Side chains at the interface of a minibinder and a DUF5648 protein

The starting design is a 63-residue minibinder that lays two helices and a short tail against a DUF5648 domain-containing protein from Actinomycetes. All structures and binding effects described here are computed, and none has been measured.

Target sequence: MFYPLNTWWNAQRLDNVTTGDLRQEEMAAAAGYGYVRREGWLLQSPPSPGTARLELFWNQARQDNASFATAEGIASAYSAGYVHVDTGGYVYTSQVPGTIPLYQFWSAARQDNVLAATPRTIDAARSAGYVLIRIEGYVIEKPLEP

Starting binder sequence: MTKKELRKFHKKALRFLRSLLDLADSPKVSEKQKRRILAFFFRQMVKIFEKMERENDKLGEGI

Predicted structure:
Amino acid sequence: MFYPLNTWWNAQRLDNVTTGDLRQEEMAAAAGYGYVRREGWLLQSPPSPGTARLELFWNQARQDNASFATAEGIASAYSAGYVHVDTGGYVYTSQVPGTIPLYQFWSAARQDNVLAATPRTIDAARSAGYVLIRIEGYVIEKPLEP
Amino acid sequence: MTKKELRKFHKKALRFLRSLLDLADSPKVSEKQKRRILAFFFRQMVKIFEKMERENDKLGEGI
Repeated sequence: MFYPLNTWWNAQRLDNVTTGDLRQEEMAAAAGYGYVRREGWLLQSPPSPGTARLELFWNQARQDNASFATAEGIASAYSAGYVHVDTGGYVYTSQVPGTIPLYQFWSAARQDNVLAATPRTIDAARSAGYVLIRIEGYVIEKPLEP
Repeated sequence: MTKKELRKFHKKALRFLRSLLDLADSPKVSEKQKRRILAFFFRQMVKIFEKMERENDKLGEGI
């Protein structure tokens, strides 16, 4: 089954959060985040070959929600003082047909991470002064109905 | 829709989607019924988030 990878925004915190399942969406709504857009689609359990989990982290000092799926990304999160919050759905670890790259962007001024896969979110991140850090994985652009 | 209305709509939609998943996980439904419920869940989820995206684009909220 597939679930949308959705991005959310809280203007008071200047924080983006990306949600990959219904539980994470319920948490974001309860915390006062507003929906922005769908970036792509994640695979759900059971895991498929060539996929990794998208893991949600939190940094209290930065007031930043950030998700990572690569060993490098997860190591950098722990190094920077993030704590693991939740496990989400799955992204592909390499590009397969029907997928698009999921980019990690960072703003030192805002102390904020944002994941972006759609051209609109990529353009918005660059215009707001975020810089590209890495590709965390690959998300489904348009899933087939089950 | 206003920002406040869109947030209310979204919260109600999440409760609805949750109820469908809980129904699909009920021990009282057959595997065939579970598949039908999950197919309906998927179609409703797509419709809801397409509407959410369209309405948020009008508001210009985000990064």

On the binder's first helix, Leu14, Leu17, Arg18 and Leu21 gather around target Leu22, while His10 lies against target Trp8 and Tyr35. The second helix runs from the target's N-terminal residues past its Tyr35 to its Arg120, and binder Ile63, on the tail, rests among target Val114, Ala124, Ala125 and Tyr130. Every edit is to the binder, and each mutant is built from and compared with the incumbent, the best design so far.

1. The first mutant has leucine in place of both Arg18 and Phe41. On the first helix, Arg18 packs on target Leu22 and forms a salt bridge with Glu26; on the second, Phe41 touches target Met1. Predicted affinity decreases. The leucines still reach these residues, but the salt bridge is gone, and binder Leu14 and Leu21 lose hold of target Leu22. Either edit could contribute.

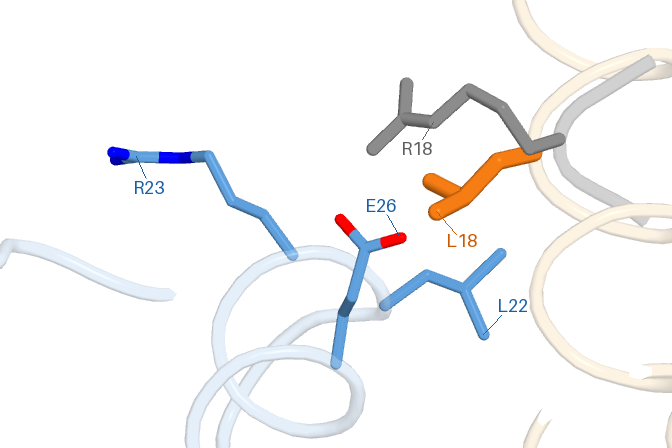
Leucine in place of Arg18 near target Leu22, Arg23 and Glu26, with the old side chain gray, the new one orange and the target's residues blue. Only one of the repeated predictions is pictured each time, with dashes for its possible hydrogen bonds; the discussion ignores those that don't recur across predictions.

2. Now leucine in place of Arg18 comes alone, again changing the partner of target Leu22 and Glu26. The mutant is predicted to bind far worse, and its position on the target is uncertain. Losing the charge pair is a plausible cause, though the contacts do not explain why adding Leu41 softens the loss.

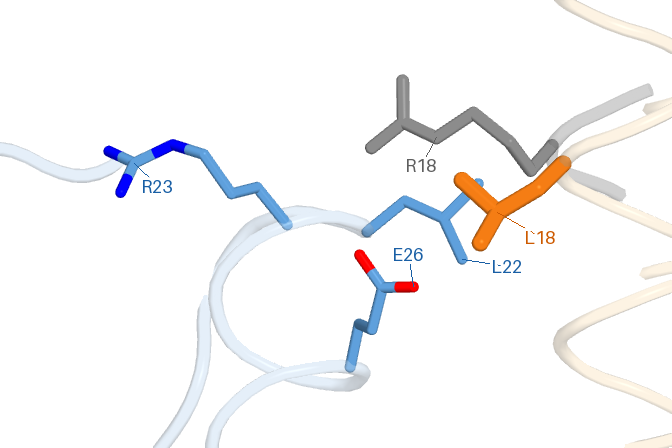
Leucine in place of Arg18, with target Leu22, Arg23 and Glu26.

3. This mutant combines methionine in place of Arg18, the partner of target Glu26, with valine in place of Met45, which lies on target Tyr3, Pro4 and Trp41. It is predicted to bind worse. Met18 keeps target Leu22 but cannot form the salt bridge, and Val45 keeps all three neighbors. The missing charge may matter, as may the shorter, branched valine, which suits helices poorly.

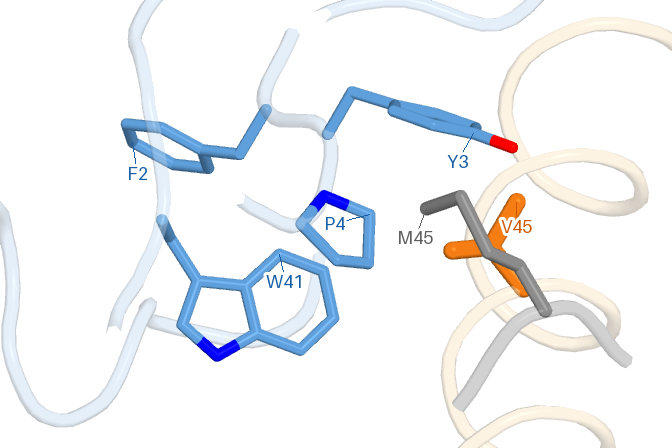
Valine in place of Met45, with target Phe2, Tyr3, Pro4 and Trp41.

4. Two edits fall on the second helix: lysine in place of Phe42 and histidine in place of Asn56. Phe42 contacts target Phe2, Trp41, Glu145 and Pro146; Asn56 packs on target Tyr35 and Val36, hydrogen-bonding to the latter's backbone. Predicted affinity increases, and this mutant becomes the incumbent. Lys42 touches only target Met1, while His56 bonds to the backbones of both Tyr35 and Val36. Binder His10 also gains a hydrogen bond to target Glu25. The added bonds may help, but neither edit can be credited alone.

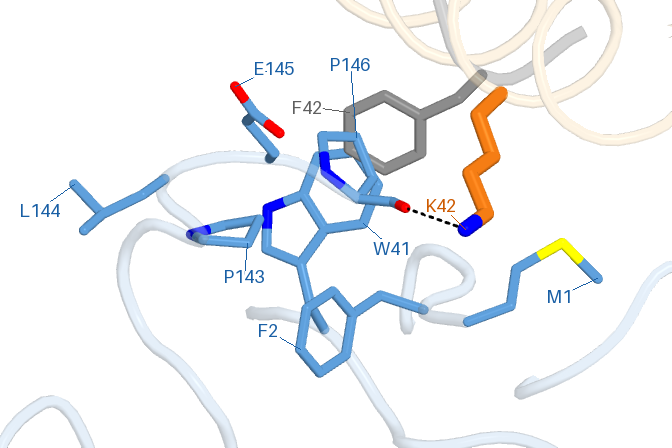
Lysine in place of Phe42, with target residues including Met1, Phe2, Trp41 and Pro146.

5. Aspartate in place of Lys42 reverses the charge beside target Met1. Predicted affinity is essentially unchanged, so lysine stays. Asp42 touches the same methionine, suggesting that the sign of the charge matters little here.

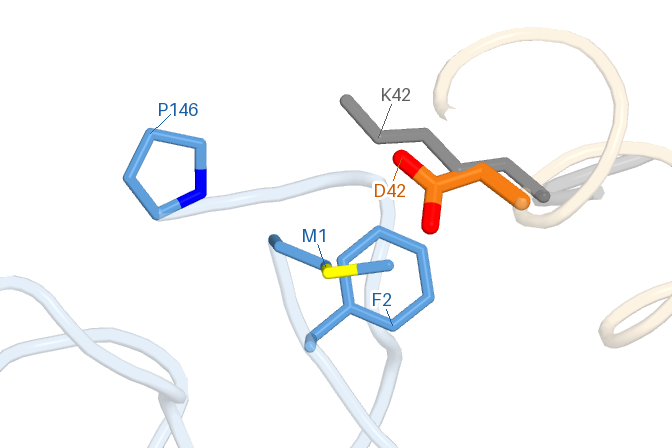
Aspartate in place of Lys42, with target Met1, Phe2 and Pro146.

6. Leucine in place of Arg18, which contacts target Leu22 and Glu26, is paired with histidine in place of Phe49, which sits on target Tyr3, Pro4 and Glu25. The mutant is predicted to bind about as well as the incumbent and is not kept. His49 preserves that packing and adds a hydrogen bond to Glu25. This may offset the lost salt bridge, although the incumbent's earlier edits could also make Arg18 less critical.

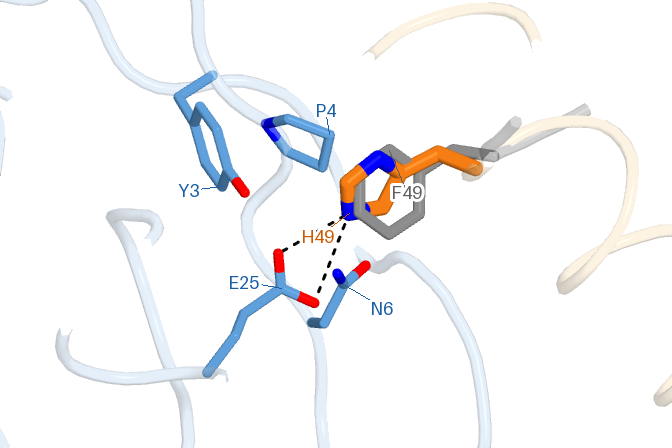
Histidine in place of Phe49, with target Tyr3, Pro4, Asn6 and Glu25.

7. Next come tyrosine in place of Phe49, over target Tyr3, Pro4 and Glu25, and arginine in place of Met52, against target Tyr35. The pair is predicted to bind worse. Tyr49 hydrogen-bonds to Glu25 while binder His10 loses its own bond there, and Arg52 still packs on Tyr35. One bond may simply displace another, or arginine may be a poorer cover for the ring.

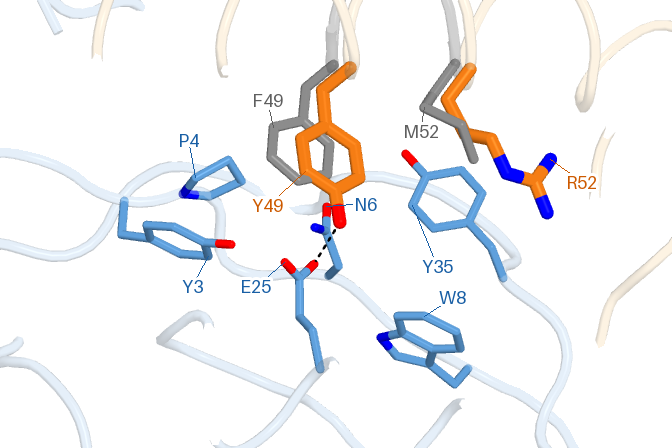
Tyrosine in place of Phe49 and arginine in place of Met52, with target residues including Pro4, Glu25 and Tyr35.

8. Tryptophan in place of Phe41 enlarges a side chain that only grazes target Tyr3. Predicted affinity holds steady, and the incumbent stands. Trp41 of the binder packs on target Met1 and Tyr3, but more contact at this edge apparently adds little.

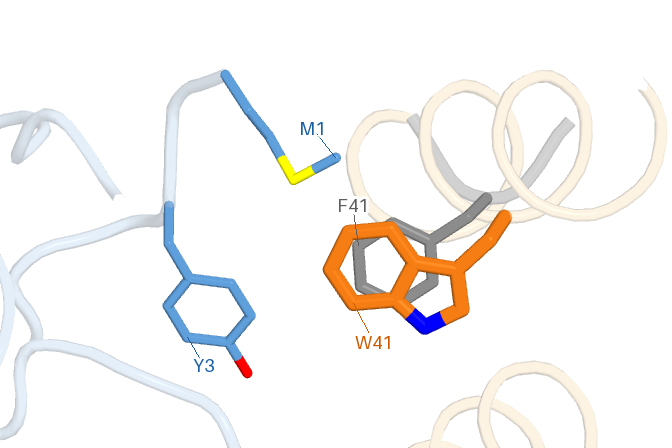
Tryptophan in place of Phe41, with target Met1 and Tyr3.

9. Tyrosine in place of Leu14 alters a first-helix residue nestled against target Leu22 and Glu25. Predicted affinity decreases sharply, and no reliable binding arrangement emerges. The space probably suits a compact nonpolar side chain and cannot accommodate the larger ring and its hydroxyl.

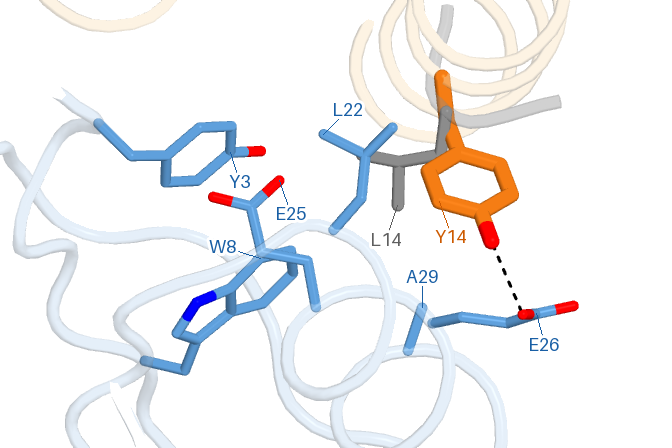
Tyrosine in place of Leu14, with target residues including Leu22, Glu25, Glu26 and Ala29.

10. This mutant carries phenylalanine in place of Lys42, beside target Met1, and methionine in place of His56, which bonds to the backbone of target Tyr35 and Val36. It is predicted to bind far worse and cannot be placed with confidence. Methionine cannot donate those side-chain hydrogen bonds, a possible cause, but the returning phenylalanine may share responsibility.

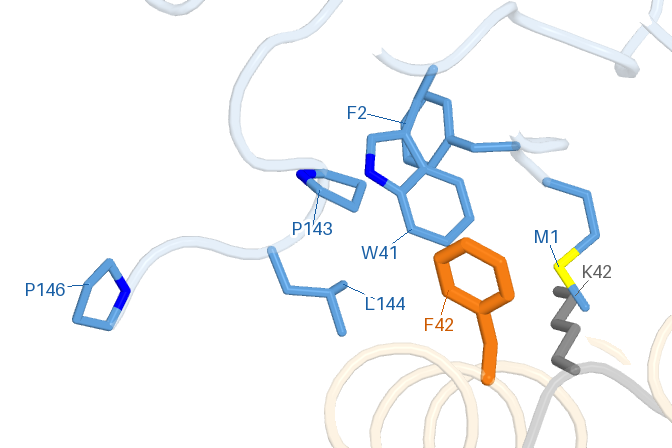
Phenylalanine in place of Lys42, with target residues including Met1, Phe2, Trp41 and Pro146.

11. Serine in place of Asp57 changes the second-helix residue that forms a salt bridge with target Arg120. The mutant is predicted to bind better and takes over as incumbent. Ser57 has no lasting contact, while binder Lys42, Met45 and Val46 now touch target Phe2. The helix may settle differently, but the local contacts do not explain the gain.

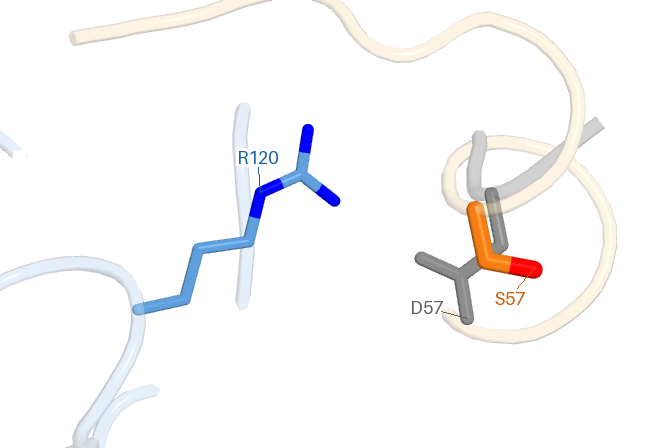
Serine in place of Asp57, with target Arg120.

12. Glutamate in place of His10 changes a residue that packs on target Trp8 and Tyr35 and hydrogen-bonds to Glu25. Predicted affinity increases, and the edit is carried forward. Glu10 lies on target Gly34 and bonds to the backbone of Tyr35; binder Arg7, Leu14 and Phe49 gain contacts with target Gly34, Glu26 and Tyr35, respectively. A carboxylate is a good acceptor for a backbone NH, which may anchor the helix to this strand.

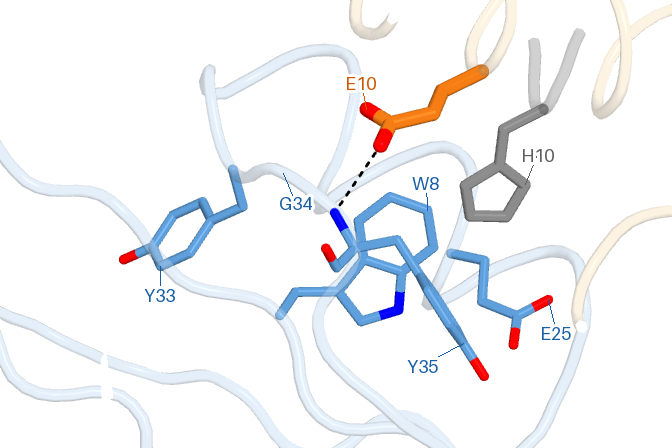
Glutamate in place of His10, with target Trp8, Glu25, Tyr33, Gly34 and Tyr35.

13. Histidine in place of Lys42 tests a residue that now just brushes target Met1 and Glu145. There is no appreciable change in predicted affinity, and lysine remains. His42 packs on target Met1, Trp41 and Pro146, so extra contact here again seems to count for little.

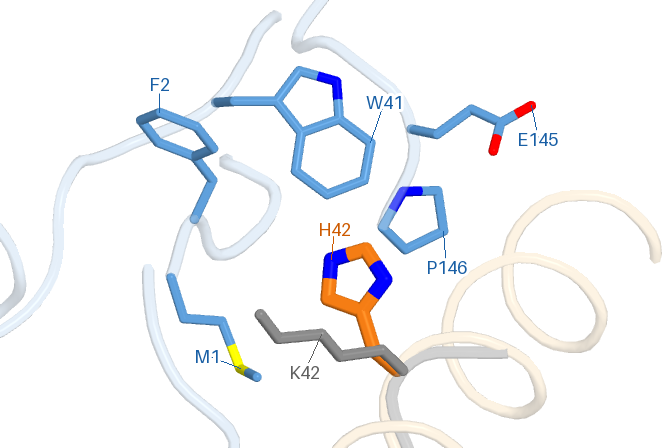
Histidine in place of Lys42, with target Met1, Phe2, Trp41, Glu145 and Pro146.

14. Asparagine in place of His56 and aspartate in place of Ser57 restore two starting residues. His56 bonds to the backbone of target Tyr35 and packs on Val36, while Ser57 scarcely reaches target Arg120. Predicted affinity increases, giving a new incumbent. Asn56 packs on Tyr35, and Asp57 regains the salt bridge. Since removing that bridge helped earlier, its value may depend on the residue at binder position 56 or on Glu10.

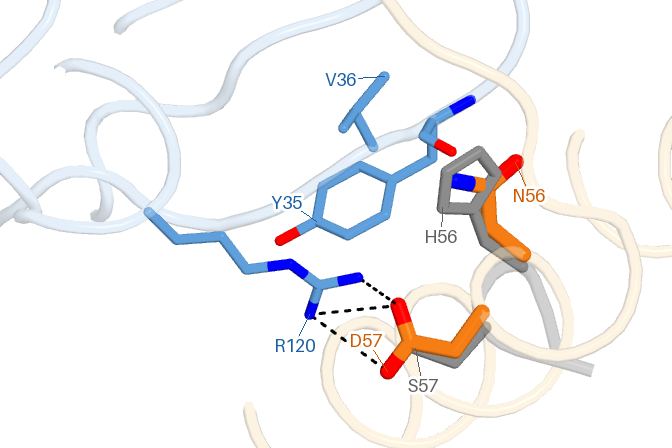
Asparagine in place of His56 and aspartate in place of Ser57, with target Tyr35, Val36 and Arg120.

15. Tyrosine in place of Arg7, on target Gly34, accompanies arginine in place of Phe49, on target Pro4, Glu25 and Tyr35. This combination is predicted to bind worse. Tyr7 still touches Gly34. Arg49 gains a salt bridge with Glu25 and a hydrogen bond to target Tyr3 but leaves Pro4. These polar bonds may not repay the loss of a ring, though the two edits are not separated.

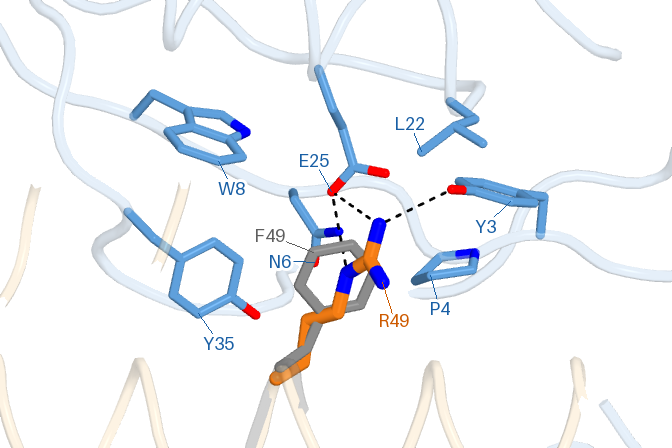
Arginine in place of Phe49, with target residues including Tyr3, Pro4, Glu25 and Tyr35.

16. Lysine in place of Leu14 puts a positive charge where leucine packs on target Leu22, Glu25 and Glu26. The mutant is predicted to bind far worse. Lys14 pairs with neither glutamate and touches target Ala29 instead, which binder Lys11 loses. Together with the tyrosine result, this suggests that snug nonpolar packing matters here despite the nearby acids.

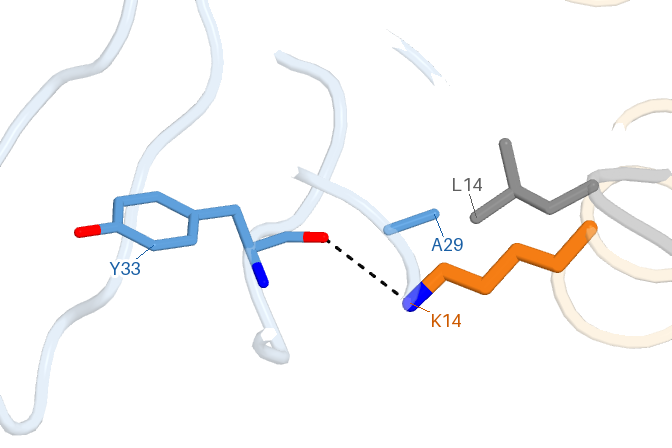
Lysine in place of Leu14, with target Ala29 and Tyr33 and the old binder laid onto the new pose.

17. Arginine in place of Lys11 keeps the charge on a residue resting against target Ala29. Predicted affinity stays about level, and the edit is dropped. Arg11 only skims the alanine, so this contact is probably minor.

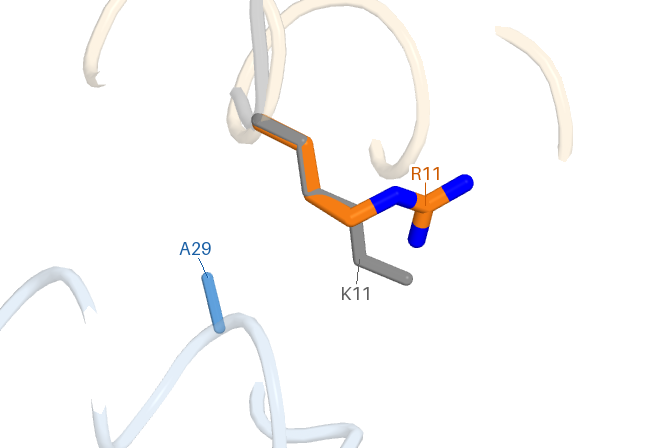
Arginine in place of Lys11, with target Ala29.

18. Glutamate in place of Gly62 adds a side chain to the tail, where glycine makes only faint contact with target Trp9 and Val36. Predicted affinity is much the same, and the incumbent stays. Glu62 packs on Val36 and forms salt bridges with target Arg37 and Arg120. Stripping water from the charges and restraining a flexible tail may cancel their benefit.

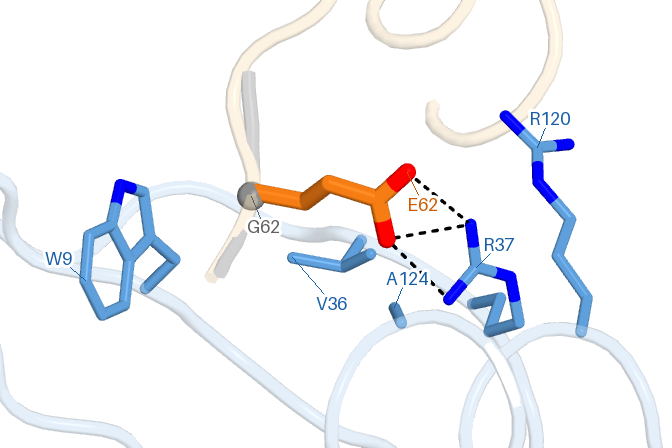
Glutamate in place of Gly62, with target Trp9, Val36, Arg37, Arg120 and Ala124.

The best design overall is mutant 14. It is predicted to bind far better than the start, with a confidently modelled interface, yet it differs only by glutamate in place of His10 and lysine in place of Phe42.

Final binder sequence: MTKKELRKFEKKALRFLRSLLDLADSPKVSEKQKRRILAFFKRQMVKIFEKMERENDKLGEGI

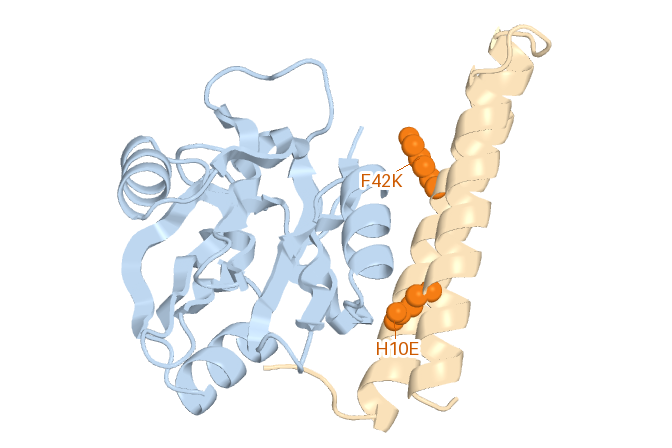
The whole final complex, with the target pale blue, the binder pale orange and the side chains that differ from the start as orange spheres.

On the binder's first helix, the predictions favor leucine at position 14, joining Leu17 and Leu21 around target Leu22; tyrosine and lysine there are the clearest things to avoid. They favor glutamate at 10 for the backbone of target Tyr35, and arginine at 18 for target Glu26, although one combination tolerates its loss.

On the second helix, the favored design keeps Met45 and Phe49 over target Pro4 and Met52 on target Tyr35. Histidine at 49 is tolerated in one pairing, while mutants with tyrosine or arginine there fare worse. Position 42 accepts lysine, aspartate or histidine, and the preferred polar pair at 56 and 57 is asparagine with aspartate, which reaches target Arg120. Extra bulk at 41 and extra salt bridges from the tail bring no predicted gain, so the predictions favor preserving the nonpolar packing and the few well-placed polar contacts around it.